User: The target is inosine-5'-monophosphate dehydrogenase from Sulfuracidifex, possibly just one domain of it.

Target sequence: MDQHYISRKVIVAKPSDLLVDSAKDMSLLNISALAVVDEKGRMIGILTERDITRAAADGNLNSTVADYMTKDVIGIDASADLQDAARLMIDKGIRHLPVTDKGKVVGIISIRDIAKAIIQI

Starting nanobody, numbered sequentially like the target: QVQLQESGGGLVQPGGSLRLSCAASGSISSFNYMGWYRQAPGKQRELVAAILSDGGTKYADSVKGRFTISRDNAKNTVYLQMNSLKPEDTAVYYCTANGVVVGGKYWGQGTQVTVSS

Reply: All structures and outcomes here come from calculation, not from experiment.

User: What does Val100→Ala do in the binder's CDR3? The valine rests against the target's Val10, Val12 and Val105.

Reply: It is predicted to be harmless, but without gain, so the starting nanobody remains the working design. Alanine only grazes the target's Val10, and binder residues 32 and 52 loosen their contact with the target's Arg8 and Lys9. The valine's hydrophobic packing seems dispensable here.

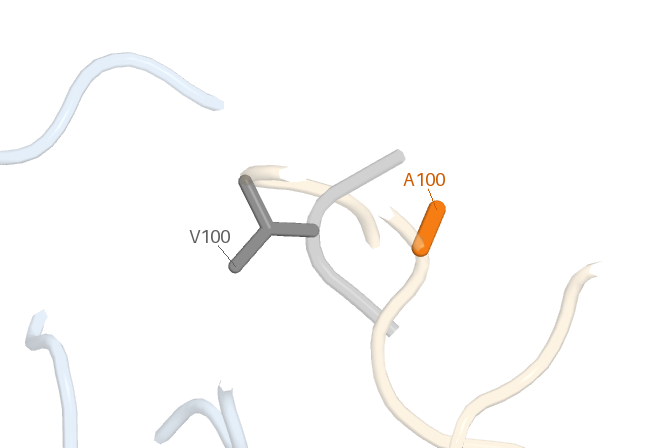
Val100→Ala, with the old binder laid onto the new pose and no target residue near enough to draw; close-ups show old side chains in gray, new ones in orange and target residues in blue. Dashes in these pictures mark polar contacts in a single prediction; the text follows the consensus of the predictions, so the two can differ.

User: What about Ala50→Thr with Asp54→Leu in CDR2? Ala50 brushes the target's Leu29, and Asp54 has no lasting contact.

Reply: The calculation strongly disfavors the pair and finds no reliable bound arrangement. A branched threonine might crowd the target's Leu29, or leucine might be a poor substitute for an exposed charge, but the effects cannot be separated.

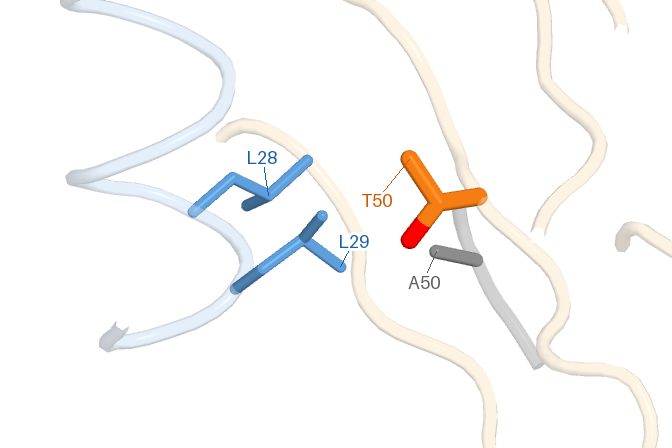
Ala50→Thr, with the target's Leu28 and Leu29.

User: And Leu52→Ile with Gly103→Ser? Leu52 in CDR2 lies against the target's Lys9, while Gly103 in CDR3 just reaches the target's Gly41.

Reply: This candidate is predicted to be harmful. Serine settles against the target's Gly41, but isoleucine makes no stable contact. Branching closer to the backbone may cost it leucine's reach toward Lys9, though the serine could share the blame.

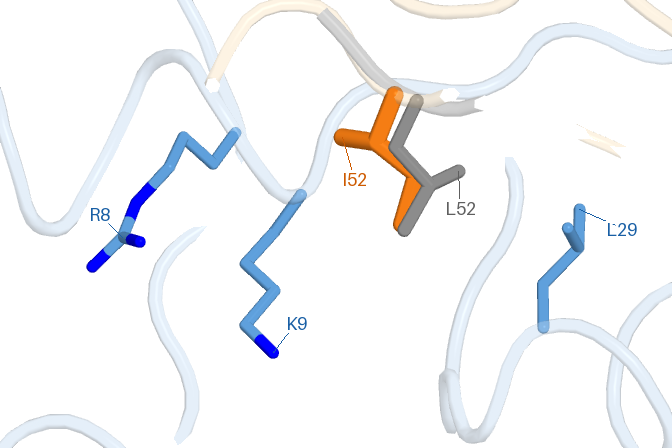
Leu52→Ile, with the target's Arg8, Lys9 and Leu29.

User: Suppose we combine Tyr33→His and Lys105→Arg. Tyr33 in CDR1 contacts the target's Ile11 and Leu29 and hydrogen-bonds to its Asp25. Lys105 in CDR3 forms salt bridges with the target's Asp17 and Asp25.

Reply: The combination is predicted to be very harmful, leaving no trustworthy model of the complex. Histidine is shorter and less hydrophobic than tyrosine, while arginine keeps lysine's charge in a bulkier shape. Either could upset the fit around the target's Asp25.

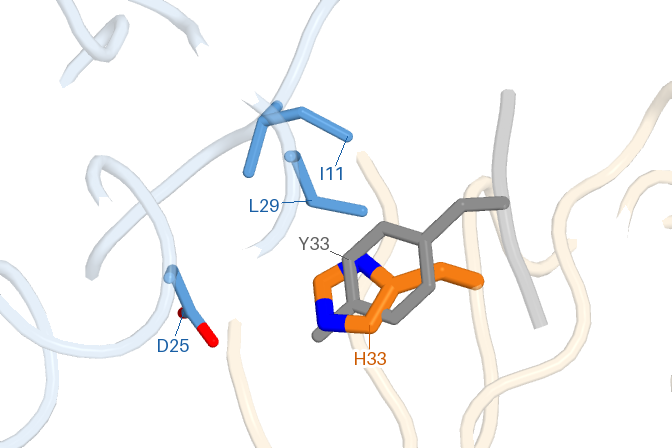
Tyr33→His, with the target's Ile11, Asp25 and Leu29.

User: How does Leu52→Phe with Gly104→Ala fare? Leu52 leans on the target's Lys9, and Gly104 in CDR3 skims the target's Val12.

Reply: The calculation is indifferent, so neither change is kept. Phenylalanine spans the target's Lys9 and Leu29, alanine still only skims Val12, and the binder's Val101 reaches the target's Val106. Meanwhile, the binder's Asn32 loses its contact with Lys9 and its hydrogen bond to the Val10 backbone. Gains and losses may cancel.

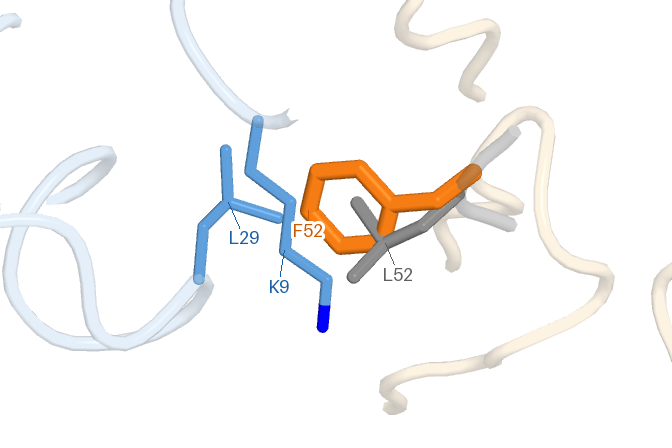
Leu52→Phe, with the target's Lys9 and Leu29.

User: What happens with Tyr33→Gly alone? That is the tyrosine touching the target's Ile11, Leu29 and Asp25.

Reply: It is disfavored by the calculation. Glycine retains only a faint contact with the target's Ile11, and the binder's neighboring Asn32 lets go of the target's Lys9 and Val10. This single change suggests that tyrosine earns its place, with a ring for the hydrophobic residues and a hydroxyl for the aspartate.

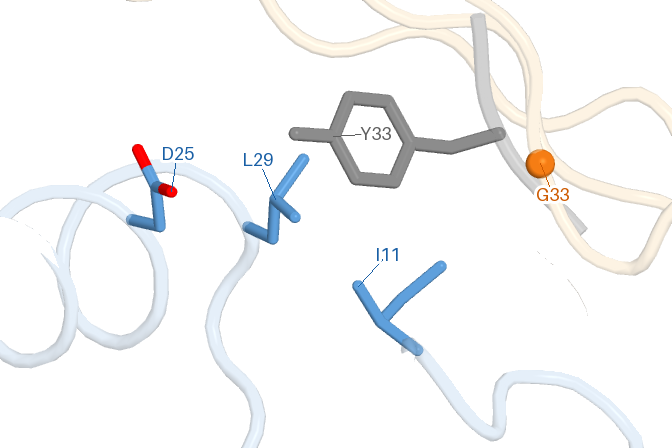
Tyr33→Gly, with the target's Ile11, Asp25 and Leu29.

User: Consider Asn98→Asp with Val101→Leu in CDR3. Asn98 sits against the target's Ile11 and Val12 and hydrogen-bonds to the Val12 backbone. Val101 has no regular partner.

Reply: Together they are predicted to be harmful. Aspartate preserves asparagine's contacts, and leucine finds no partner either. Nearby, the binder's Val100 leaves the target's Val105, and the binder's Lys105 loses its salt bridge to Asp17. The loop may have shifted, but it is unclear which change is responsible.

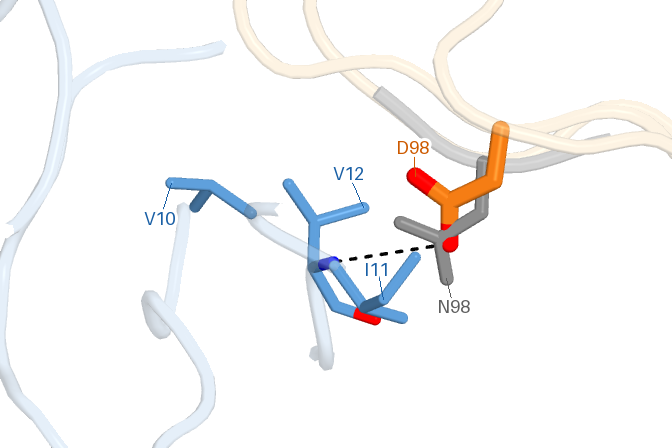
Asn98→Asp, with the target's Val10, Ile11 and Val12.

User: What of Tyr33→Arg with Tyr59→Phe? Tyr33 meets the target's Ile11, Leu29 and Asp25, while Tyr59 in CDR2 has only marginal contact with the target's Leu28.

Reply: The calculation heavily disfavors them and cannot place the binder with confidence. Arginine could in principle pair with the target's Asp25, but it lacks a ring to lay over Ile11 and Leu29. Given the glycine result, position 33 is the likelier cause, although Phe59 is not tested alone.

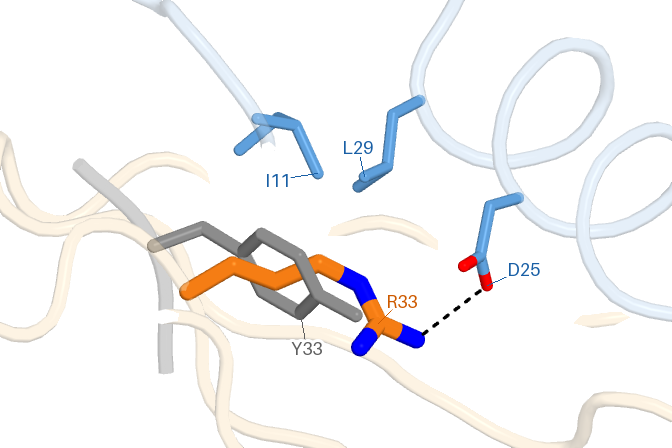
Tyr33→Arg, with the target's Ile11, Asp25 and Leu29.

User: How about Asn32→Ser with Val102→Ile? Asn32 in CDR1 hydrogen-bonds to the backbone of the target's Arg8 and Val10 and touches Lys9. Val102 in CDR3 makes no consistent contact.

Reply: This pair is predicted to be helpful, and both changes enter the working design. Serine keeps just the hydrogen bond to the target's Val10, isoleucine stays clear of the target, and the binder's Lys105 gives up its salt bridge to Asp17. The contacts do not explain the gain. A smaller polar residue may fit better beside the target's backbone, but neither change can be credited alone.

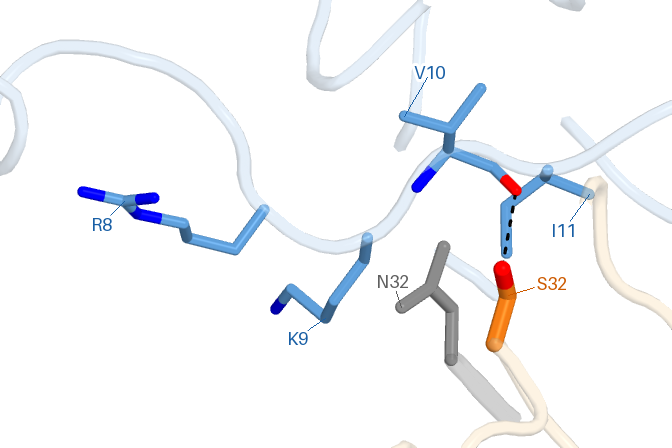
Asn32→Ser, with the target's Arg8, Lys9, Val10 and Ile11.

User: On that working design, what does Leu52→Phe do by itself? The leucine still rests on the target's Lys9.

Reply: Here it is predicted to be harmful. The ring again reaches the target's Lys9 and Leu29. However, the binder's Tyr33 loses its hydrogen bond to Asp25, and framework Arg45 loses both its salt bridge to the target's Asp21 and its backbone hydrogen bond to Lys24. As in the earlier phenylalanine candidate, local packing comes with losses elsewhere, perhaps because the ring nudges the whole binder.

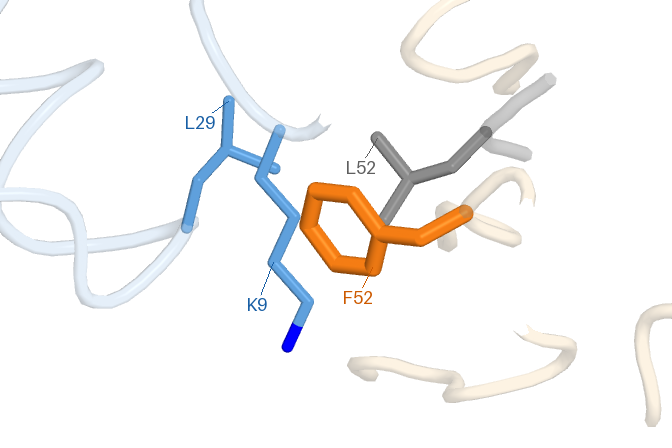
Leu52→Phe, with the target's Lys9 and Leu29.

User: And Leu52→Gly with Gly99→Pro? Leu52 contacts the target's Lys9, and Gly99 in CDR3 lightly touches the target's Val10 and Val12.

Reply: They are strongly disfavored by the calculation, and no dependable complex emerges. Glycine removes the side chain at 52, while proline restricts the backbone right beside the binder's Asn98 and its hydrogen bond to the target. Either could account for the result.

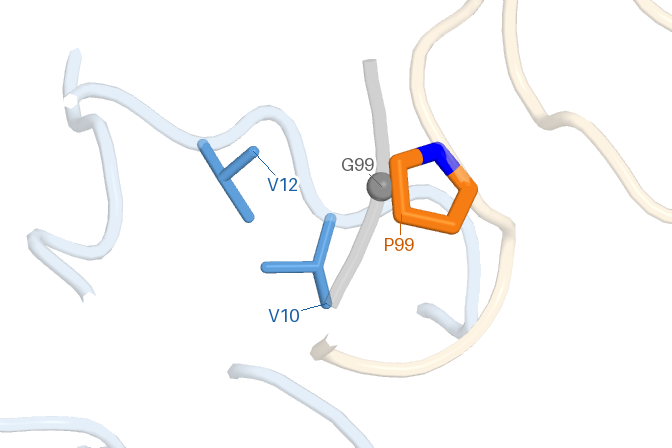
Gly99→Pro, with the target's Val10 and Val12.

User: What comes of Val101→Glu with Gly103→Phe? Val101 has no steady partner, and Gly103 hovers at the edge of the target's Lys14, Val37, Asp38, Glu39 and Gly41.

Reply: The calculation favors this candidate, which becomes the working design. Glutamate forms a salt bridge with the target's Lys9, and phenylalanine lies against Lys40 and Gly41. The binder's Leu52 and Asp54 lose their contacts with Lys9, but its Ser32, Tyr33 and Tyr37 gain contacts with the target's Ile11, Asp25 and Asp21, respectively. Two underused CDR3 positions now engage the target, and either or both may supply the benefit.

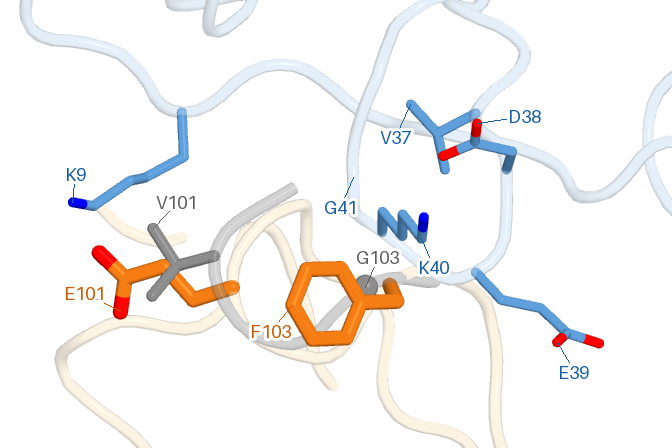
Gly103→Phe and Val101→Glu, with the target's Lys9 and its stretch from Val37 to Gly41.

User: What if Tyr33→Arg is paired with Gly104→Met? Tyr33 now lies against the target's Ile11, Asp25 and Leu29 and hydrogen-bonds to Asp25. Gly104 grazes the target's Val12, Lys14 and Val37.

Reply: The effect is predicted to be severely harmful, with no credible binding arrangement. Methionine may be too large for its spot. Still, arginine at 33 has now given this result with two different companion changes, which points toward the loss of tyrosine.

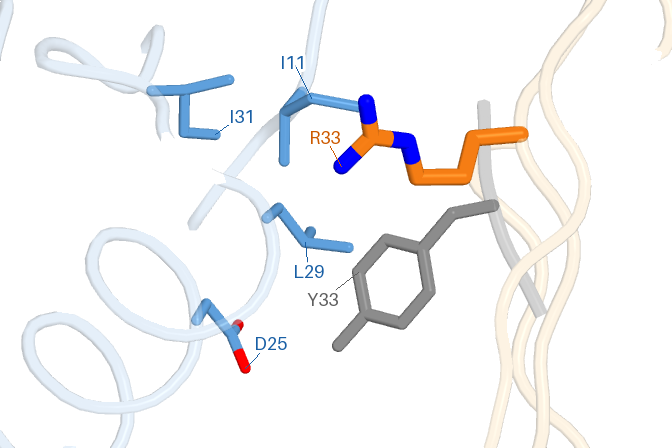
Tyr33→Arg, with the target's Ile11, Asp25, Leu29 and Ile31.

User: How does Phe103→His do alone? The phenylalanine rests on the target's Lys40 and Gly41.

Reply: It is predicted to be helpful and joins the working design. Histidine keeps that packing, extends it to the target's Glu39, and hydrogen-bonds to the backbone of Glu39 and Lys40. The binder's Tyr106 also reaches the target's Lys14, while its Val100 leaves Val12. A ring with polar nitrogens probably suits this loop's exposed backbone better than a purely hydrophobic one.

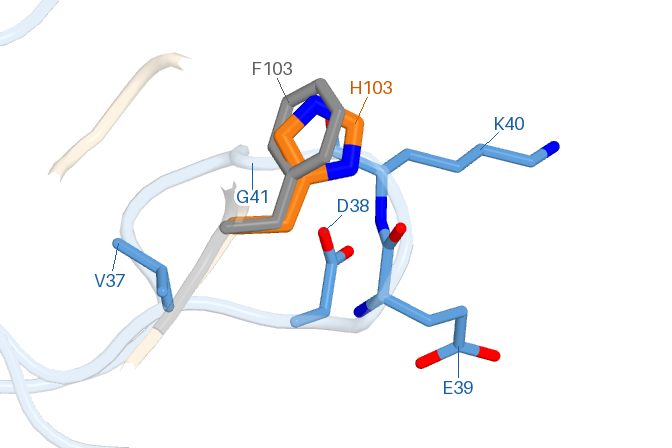
Phe103→His, with the target's stretch from Val37 to Gly41.

User: What about Gly99→Asp with Lys105→Tyr? Gly99 only brushes the target's Val12, and Lys105 makes a salt bridge with the target's Asp25.

Reply: The calculation disfavors these by a wide margin. Aspartate adds no real contact, and tyrosine replaces the salt bridge with a hydrogen bond. Although the binder's Val100 gains contact with the target's Val10, its Tyr33 comes away from Asp25 and its Ser32 from Ile11. Removing a positive charge and adding a negative one probably suits this acidic patch poorly, and position 99 may also need glycine's flexibility.

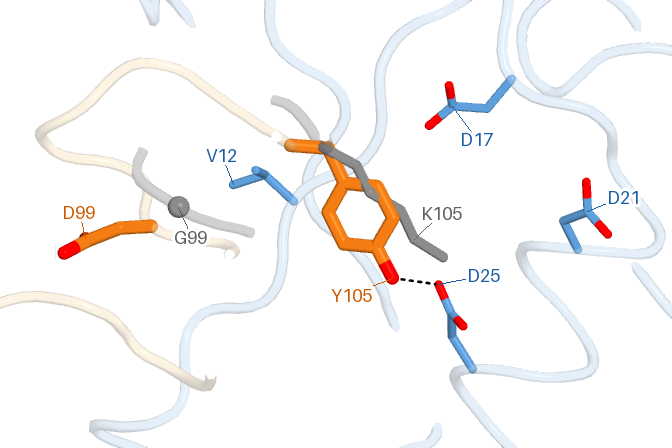
Lys105→Tyr and Gly99→Asp, with the target's Val12, Asp17, Asp21 and Asp25.

User: And Tyr59→His with Asn98→Asp? Tyr59 skims the target's Leu28. Asn98 contacts the target's Ile11 and Val12 and hydrogen-bonds to the Val12 backbone.

Reply: The pair is predicted to be harmless, though not helpful, and the working design stays as it is. Histidine remains peripheral. Aspartate again keeps asparagine's contacts, though its charge sits near the target's negative Asp25. It appears tolerable here, but neither candidate containing it shows an advantage.

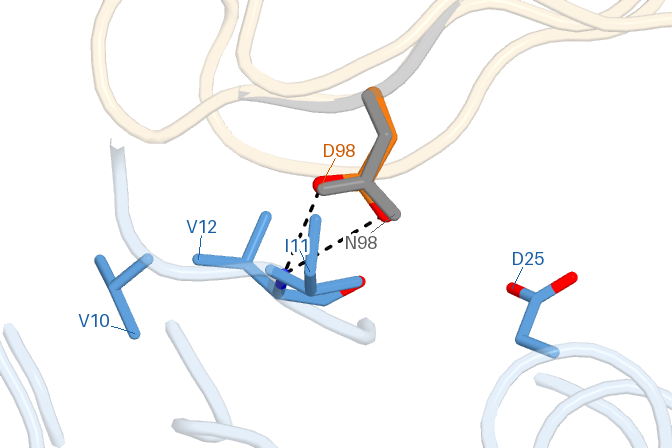
Asn98→Asp, with the target's Val10, Ile11, Val12 and Asp25.

User: What do Ser32→Asn and Glu101→Leu do? Ser32 touches the target's Lys9 and Ile11 and hydrogen-bonds to the Val10 backbone. Glu101 now forms its salt bridge with the target's Lys104.

Reply: They are predicted to be very harmful. Asparagine keeps the hydrogen bond and rests on the target's Val10, as does the binder's Val100, but leucine has no partner. The binder's Leu52 and Asp54 also lose contact with the target's Arg8, and its Ser53 loses a hydrogen bond to the Lys9 backbone. The missing salt bridge and loosened CDR2 plausibly explain the drop, which cannot be pinned on either change alone.

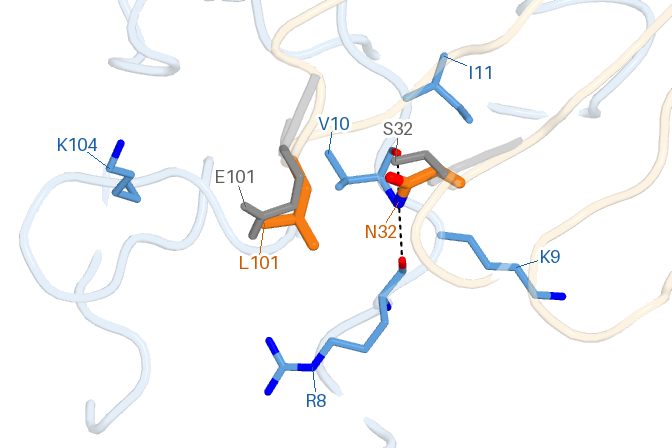
Ser32→Asn and Glu101→Leu, with the target's residues Arg8 to Ile11 and Lys104.

User: Which design comes out best, and what does this target want from a binder?

Reply: The best carries Asn32→Ser, Val101→Glu, Val102→Ile and Gly103→His. The calculation greatly favors it over the start and models its interface with confidence.

Its sequence is: QVQLQESGGGLVQPGGSLRLSCAASGSISSFSYMGWYRQAPGKQRELVAAILSDGGTKYADSVKGRFTISRDNAKNTVYLQMNSLKPEDTAVYYCTANGVEIHGKYWGQGTQVTVSS

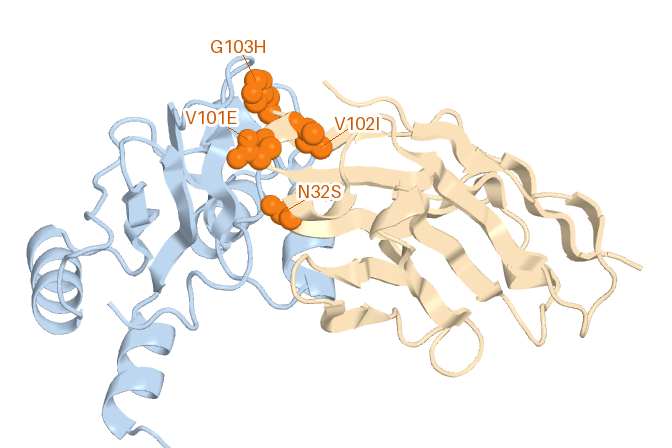
The whole final complex, with the target in pale blue, the binder in pale orange and side chains that differ from the start as orange spheres.

The predictions favor keeping the binder's Tyr33, whose ring covers the target's Ile11 and Leu29 while its hydroxyl reaches Asp25. They also favor lysine at binder position 105 beside that aspartate, though its replacements appear only in pairs. The binder's Tyr37, Gln44 and Arg45 make polar contacts with the target's helix around Asp21, Lys24 and Asp25, while its Leu47 and Lys58 cover Leu28 and Leu29. These five positions are never varied.

Along the target's loop from Arg8 to Val12, the favored design uses small polar side chains, Ser32, Ser53 and Asn98, to bond to the backbone, with Leu52 and Asp54 beside the target's Arg8. In CDR3, the predictions clearly favor histidine over phenylalanine at 103, against the target's Glu39 to Gly41. Glu101 offers a negative charge to nearby target lysines, although it, Ser32 and Ile102 are supported only by paired changes.

The predictions argue against replacing the binder's Tyr33 or enlarging Leu52 to a ring and, less certainly, against disturbing Gly99, putting leucine at 101 or removing the positive charge that faces the target's Asp25.